The target was a DUF424 domain-containing protein from the DPANN group of archaea; the sequence used may represent a single domain of it.

Target sequence: MELAIKIHSSYRNVVALADLDLVGKKFEQDKRQLDIRENFYQEKTITQEEAIQLLQQQADQDSTFNIVGPKAIETAKQAGVISEANTCTVDNIPFALKLA

Starting binder, a helical miniprotein of 94 residues: NKAKELAKELGDENSMLMKFFILLVIKEEKEDEELYKYLKENFGKSLVDFLKEFYKKNPKLYDKVKKKAKEEAKKDPNYKILIEIMDEVKKELQ

Predicted starting complex, target first:
Amino acid sequence: MELAIKIHSSYRNVVALADLDLVGKKFEQDKRQLDIRENFYQEKTITQEEAIQLLQQQADQDSTFNIVGPKAIETAKQAGVISEANTCTVDNIPFALKLA
Amino acid sequence: NKAKELAKELGDENSMLMKFFILLVIKEEKEDEELYKYLKENFGKSLVDFLKEFYKKNPKLYDKVKKKAKEEAKKDPNYKILIEIMDEVKKELQ
């Protein structure tokens, strides 16, 4: 299992996806930070192959996406839900937000 | 301070969801694309610091987002806490 995922039902659905080995870590650069908390990113674990299918299904439902880490970003790009233009970094950790 | 205490009451998960809500409302208003891009880049900030940057850059849109949060608070009490945080941030920066 390479990834952690949690789907939040809120104002709009938020699909939180992160590299499994980054869950529980915090990264800081200048005044920016990434705080990769288990309670936001990990309801279960999945493979990259499983995540691609799930992300495509969620995109069809106009979900939003919060994607953190190099494996998660590559997965989301392969699923077609984000692009390089959506991607930022903090302490060399890539992350992306896609709002429907 | 009061805003940080309220953010702790809201919790980490809900604080992240509130930042998503704020970005979605800002995007839907289409009034300030530059602010939208800025806040996306700064999404990792705490909810309080995120709101401080928001208010400093566009206080009129801040009030519009708060009005939308009042509508959501009818269904979800977490938005009441968000409104209290937004009020405290505004008081600190005035």
């Amino acid at each position: 299992m390479e990834l952690a995922i949690k789907i939040h039902s809120s104002y709009r659905n938020v699909v939180a996806l992160a590299d499994l080995d980054l869950v529980g870590k915090k990264f800081e650069q200048d005044k920016r930070q990434l705080d990769i908390r288990e309670n936001f990113y990990q309801e279960k674990t999945i493979t990259q192959e499983e995540a691609i299918q799930l992300l495509q299904q969620q995109a069809d439902q106009d979900s939003t996406f919060n994607i953190v880490g190099p494996k998660a970003i590559e997965t989301a790009k392969q699923a077609g839900v984000i692009s390089e233009a959506n991607t930022c970094t903090v302490d060399n950790i890539p992350f992306a937000l896609k709002l429907a | 301070n009061k805003a940080k205490e309220l953010a702790k009451e809201l919790g980490d998960e809900n604080s992240m969801l509130m930042k998503f809500f704020i970005l979605l409302v800002i995007k839907e208003e289409k009034e300030d694309e530059e602010l939208y891009k800025y806040l996306k880049e700064n999404f990792g900030k705490s909810l309080v610091d995120f709101l401080k940057e928001f208010y400093k850059k566009n206080p009129k849109l801040y009030d519009k987002v708060k009005k939308k949060a009042k509508e959501e608070a009818k269904k979800d009490p977490n938005y009441k806490i968000l409104i209290e945080i937004m009020d405290e941030v505004k008081k600190e920066l005035q």

The site on the target combined strand residues (including K6, H8, V14, T64, N66 and L97), a helical stretch bearing N39 and F40, and loops carrying Y11, R12, R37 and the C-terminal L99 and A100. The starting binder met it mainly through helix 2, with further contacts from helix 3, the loop after it and helix 5. All structures and binding outcomes here were predicted by computation, and none came from an experiment. Each mutant was made from the running best, initially the starting binder, and compared with it.

E13D, in binder helix 2, was predicted to be tolerated. The glutamate had formed a salt bridge with target K6 and had both touched and hydrogen-bonded to target H8. The shorter aspartate instead paired with target R37 and lay against N39 and F40, while binder K45 lost its hydrogen bond to the backbone of target K31. One set of partners apparently compensated for the other, and E13 was retained.

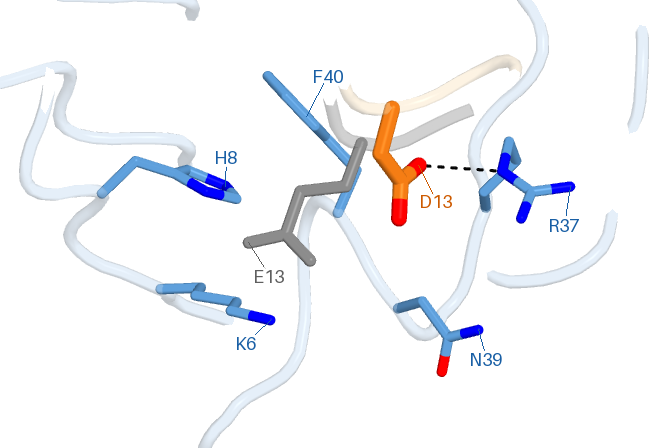
E13D with target K6, H8, R37, N39 and F40; the old side chain is gray, the new one orange and the target residues blue. In every panel, a dashed line is a polar contact in that particular model; the discussion ignores those that don't recur across predictions.

With L23F, also in helix 2, predicted binding was reduced. Either side chain rested against target L99, but in the mutant binder K40 no longer reached L99 and the binder K45 hydrogen bond was gone. The larger, rigid ring may have fitted less well beside the target's C-terminus than the leucine, which stayed.

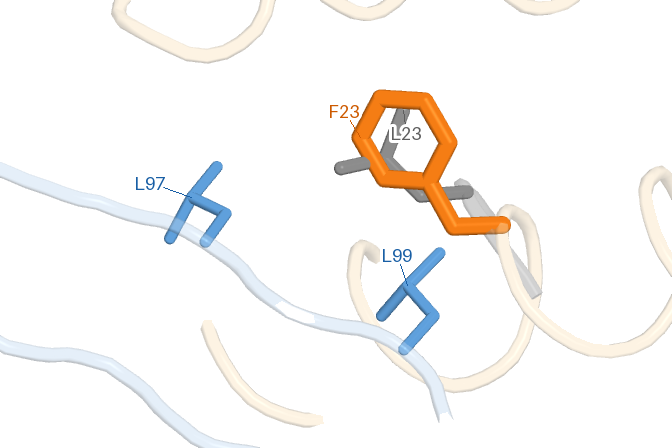
Binder mutation L23F beside target L97 and L99.

L24Y, at the next position along helix 2, left predicted binding unchanged. The leucine had sat among target Y11, R12, T64 and L99; tyrosine kept these neighbours and added a hydrogen bond to T64. Binder F20 gained contact with target F40, whereas binder L17 parted from target V14, and binder Y36 and K40 from target L99. The gains and losses may have cancelled, and the mutation was not adopted.

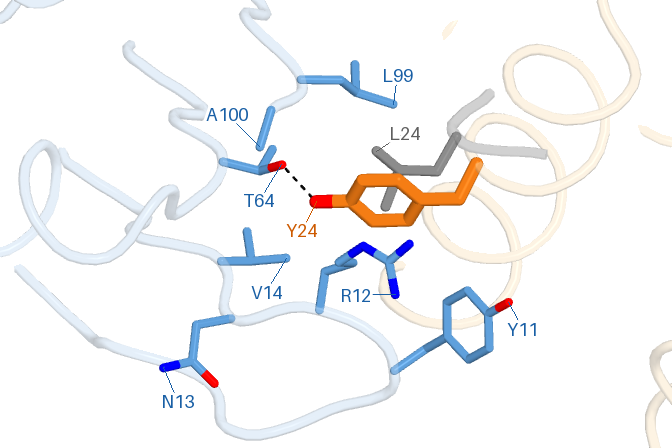
L24Y among target Y11, R12, N13, V14, T64, L99 and A100.

F43V, in the loop after binder helix 3, was predicted to be severely damaging. The phenylalanine had leaned on target L97, and with valine the binder could not be placed on the target with confidence. A short, branched side chain probably could not fill the same hydrophobic space, although there were no reliable new contacts to confirm this. F43 was kept.

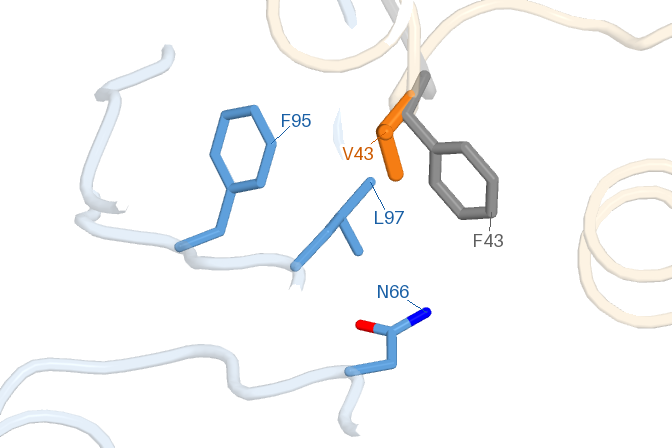
F43V, laid onto the earlier design's pose, with target N66, F95 and L97.

For L17R, in helix 2, predicted affinity fell. The leucine had nestled against target H8, S10, V14 and F40, while the mutant had no well-defined binding mode. Placing a long, charged side chain in this partly hydrophobic patch would plausibly cost more in lost hydration than it returned. The leucine remained.

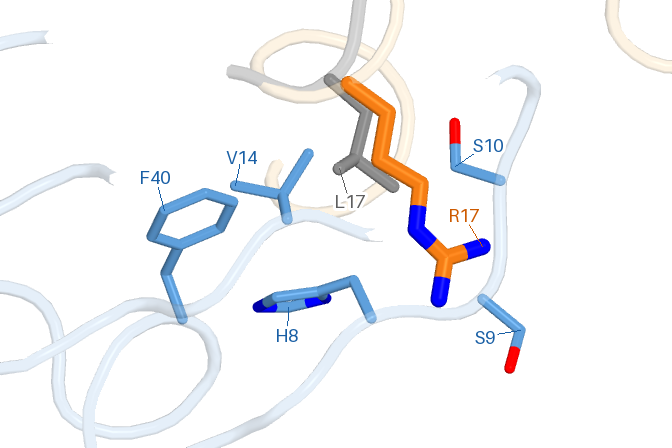
L17R with target H8, S9, S10, V14 and F40.

E28L, toward the end of helix 2, underperformed in silico. The glutamate had made a hydrogen bond to target Y11, which a leucine side chain cannot do. That loss was a possible cause, but the mutant's position on the target was too uncertain to tell. The running best kept E28.

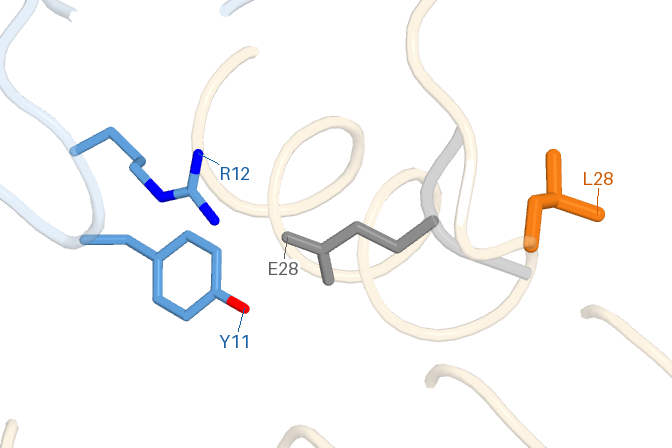
E28L, superimposed on the earlier design's pose, near target Y11 and R12.

F21K, in the middle of helix 2, was predicted to be damaging. The phenylalanine had lain against target Y11, and no dependable arrangement of the complex emerged with lysine. A flexible, charged chain was presumably a poor substitute for a flat nonpolar surface next to the tyrosine, and the mutation was dropped.

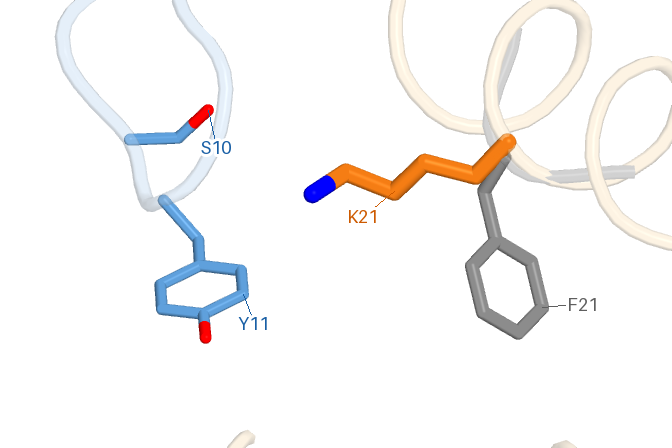
F21K next to target S10 and Y11.

With L24N, in helix 2, predicted affinity rose sharply. Asparagine preserved the leucine's contacts with target Y11, R12 and L99 and replaced the packing against T64 with a hydrogen bond. Binder F20 now touched target F40, and binder V25 and E28 settled against target Y11, although the binder K45 hydrogen bond was lost. Tyrosine had also bonded to T64 without benefit, so the bond alone seemed insufficient. More likely, a compact polar residue satisfied the threonine while letting the helix seat more closely. L24N was carried forward as the running best.

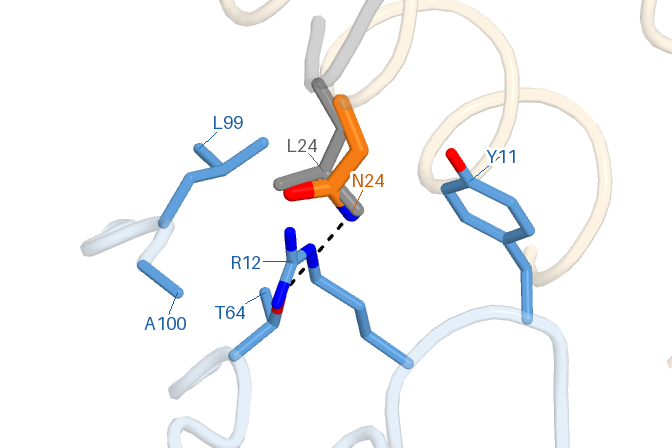
L24N surrounded by target Y11, R12, T64, L99 and A100.

E72N, in binder helix 5, made the modelled interface deteriorate greatly. The glutamate had pressed against target Y11, which the shorter asparagine only grazed. This suggested that reaching the tyrosine from helix 5 mattered, though the removal of a negative charge could also have contributed. E72 stayed in place.

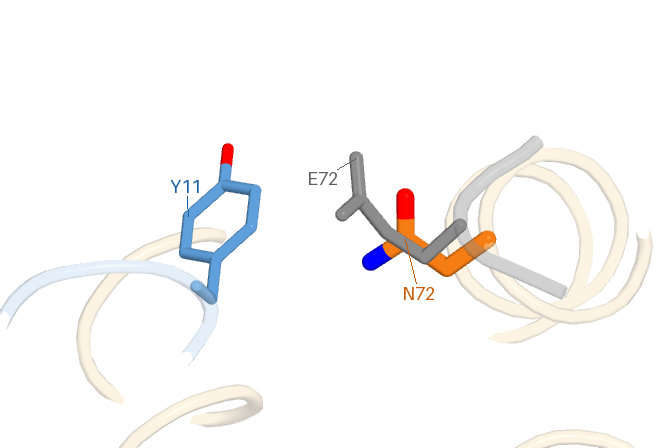
Binder mutation E72N and target Y11.

Y36E, in helix 3, outperformed the running best in silico. Like the tyrosine, the glutamate touched target L99, and the contact changes lay nearby. Binder L23 reached target L97, binder K27 lay against target L99, and binder N24 added a hydrogen bond to the backbone of target A100. Removing the bulky ring may have let the target's C-terminal segment tuck against helix 2, although the effects of size and charge were not separated. The running best now carried both L24N and Y36E.

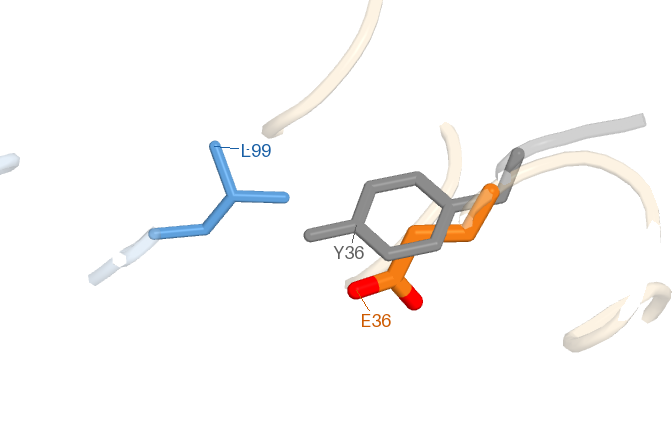
Binder mutation Y36E beside target L99.

For F21R, in helix 2, predicted binding was much reduced. Arginine still touched target Y11, as the phenylalanine had, but binder N24 no longer did. Binder F20 exchanged target F40 for L99, and binder L23 lost target L97. Together with the lysine result, this implied that a long, positively charged residue could not stand in for the aromatic ring, even when it contacted the same tyrosine. F21 was retained.

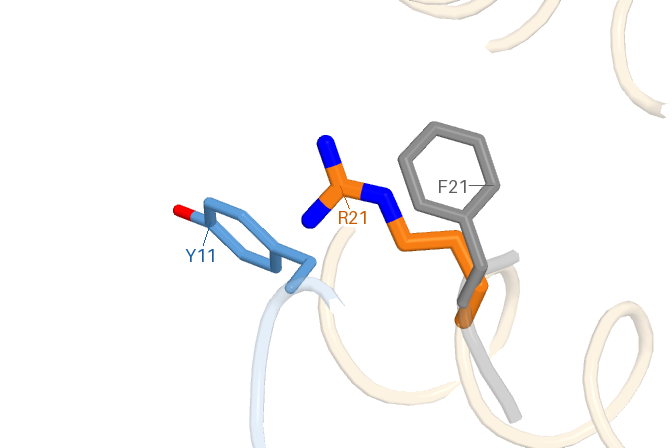
Binder mutation F21R alongside target Y11.

D12S, near the start of helix 2, made no appreciable difference to predicted affinity. The aspartate had formed a salt bridge with target R37. Serine gave up the charge pair but stayed in contact with R37 and hydrogen-bonded to target N39, while binder K40 gained contact with target L97. The salt bridge thus appeared replaceable by a neutral polar interaction. The running best kept D12.

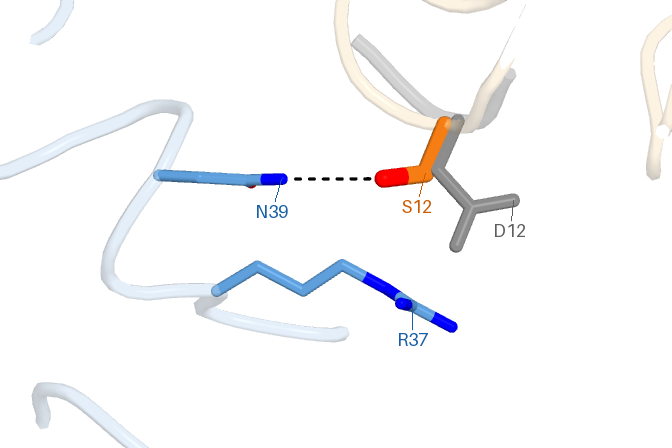
D12S with target R37 and N39.

F20H, at the centre of helix 2, was predicted to be tolerated. The phenylalanine had spanned target V14, F40, T64, N66 and L97, whereas histidine touched only V14 and N66 and formed a hydrogen bond to the latter. Binder L23 also lost target L97, and binder N24 lost target L99. The polar ring's bond may have offset the reduced packing, since this patch offered both polar and nonpolar partners. The mutation was not carried forward.

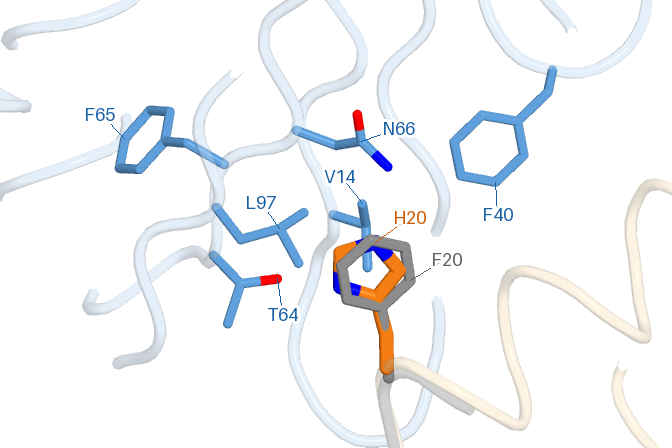
F20H facing target V14, F40, T64, F65, N66 and L97.

With E13H, in helix 2, predicted affinity fell steeply. Histidine kept the packing and hydrogen bond with target H8 and added contact with F40, but the salt bridge to target K6 disappeared. Binder D12 came close to the like-charged target D35, and binder F20 shifted from target F40 toward F65 and L99. Binder L23 lost target L97, and binder N24 lost its hydrogen bond to target T64. Aspartate had given up K6 harmlessly in the starting binder while finding another salt bridge, so the likely problem was the absence of any charge pair, along with the wider rearrangement. E13 remained.

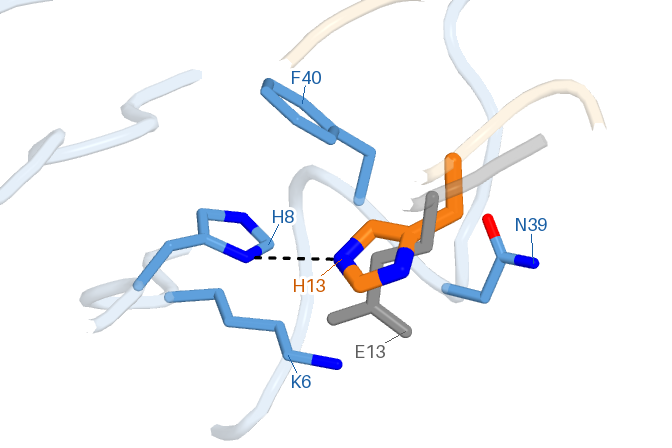
E13H with target K6, H8, N39 and F40.

M86F, in binder helix 6, left predicted binding essentially unchanged. Neither methionine nor phenylalanine made a persistent contact with the target, which was consistent with a hydrophobic exchange away from the interface. The methionine was kept.

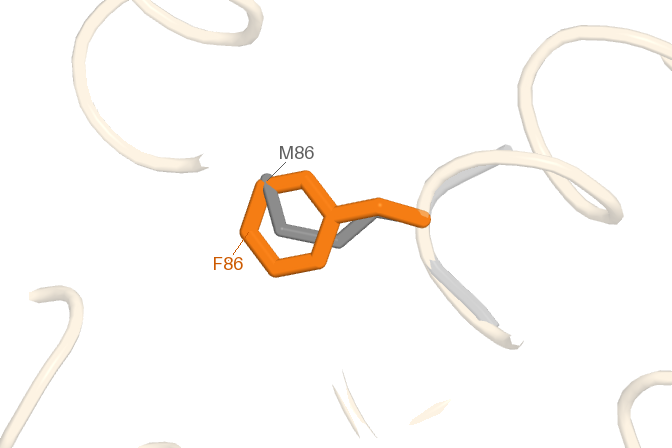
Binder mutation M86F, with no target residue near enough to be drawn.

N24D, in helix 2, performed on a par with the running best in silico. Aspartate retained the contacts with target Y11 and R12 and the hydrogen bond to T64, but not the asparagine's contact with target L99 or its bond to the A100 backbone. Binder K27 touched target A100 instead of hydrogen-bonding to it, and binder K40 reached target L97. The result supported the idea that small size and a bond to T64 mattered more here than charge. N24 was retained.

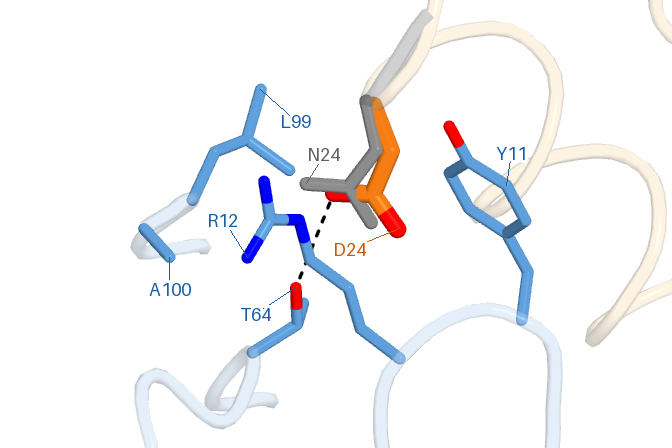
N24D amid target Y11, R12, T64, L99 and A100.

The best design overall carried L24N and Y36E. Its predicted binding was greatly improved over that of the starting binder, and its interface was modelled with confidence.

Final sequence: NKAKELAKELGDENSMLMKFFILNVIKEEKEDEELEKYLKENFGKSLVDFLKEFYKKNPKLYDKVKKKAKEEAKKDPNYKILIEIMDEVKKELQ

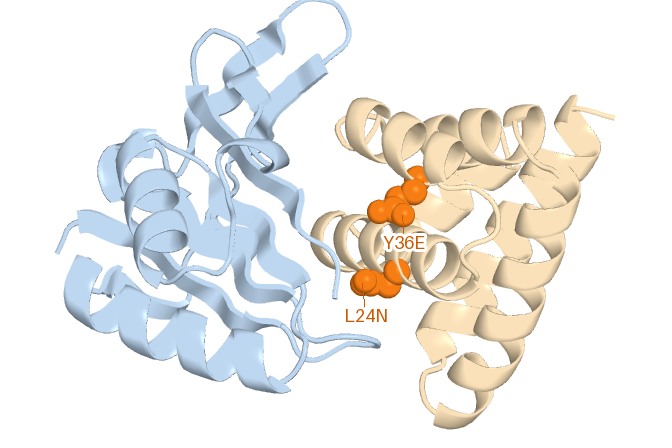
The whole final complex, with the target pale blue, the binder pale orange and the side chains changed by L24N and Y36E as orange spheres.

Taken together, the predictions favored a binder helix with a largely hydrophobic centre and well-placed polar residues on either side. Binder M16, L17 and F20 covered the target surface around V14 and F40; leucine was preferred to arginine at position 17, while position 20 accepted a histidine that bonded to target N66. At binder position 24, the source of the largest gain, they favored a short polar residue, asparagine or aspartate, able to hydrogen-bond to target T64. Target Y11 was best surrounded by an aromatic ring at binder position 21 and glutamates at 28 and 72. Around target L97 and L99, the preferred binder residues were leucine at 23, phenylalanine at 43 and glutamate rather than tyrosine at 36. Binder position 13 was best left acidic, with a positively charged partner on the target, whereas position 12 tolerated serine. The changes to avoid in the binder, by these predictions, were positive charge at 17 or 21, histidine at 13, a bulky ring at 23, a nonpolar replacement at 28, and shorter side chains such as valine at 43 or asparagine at 72.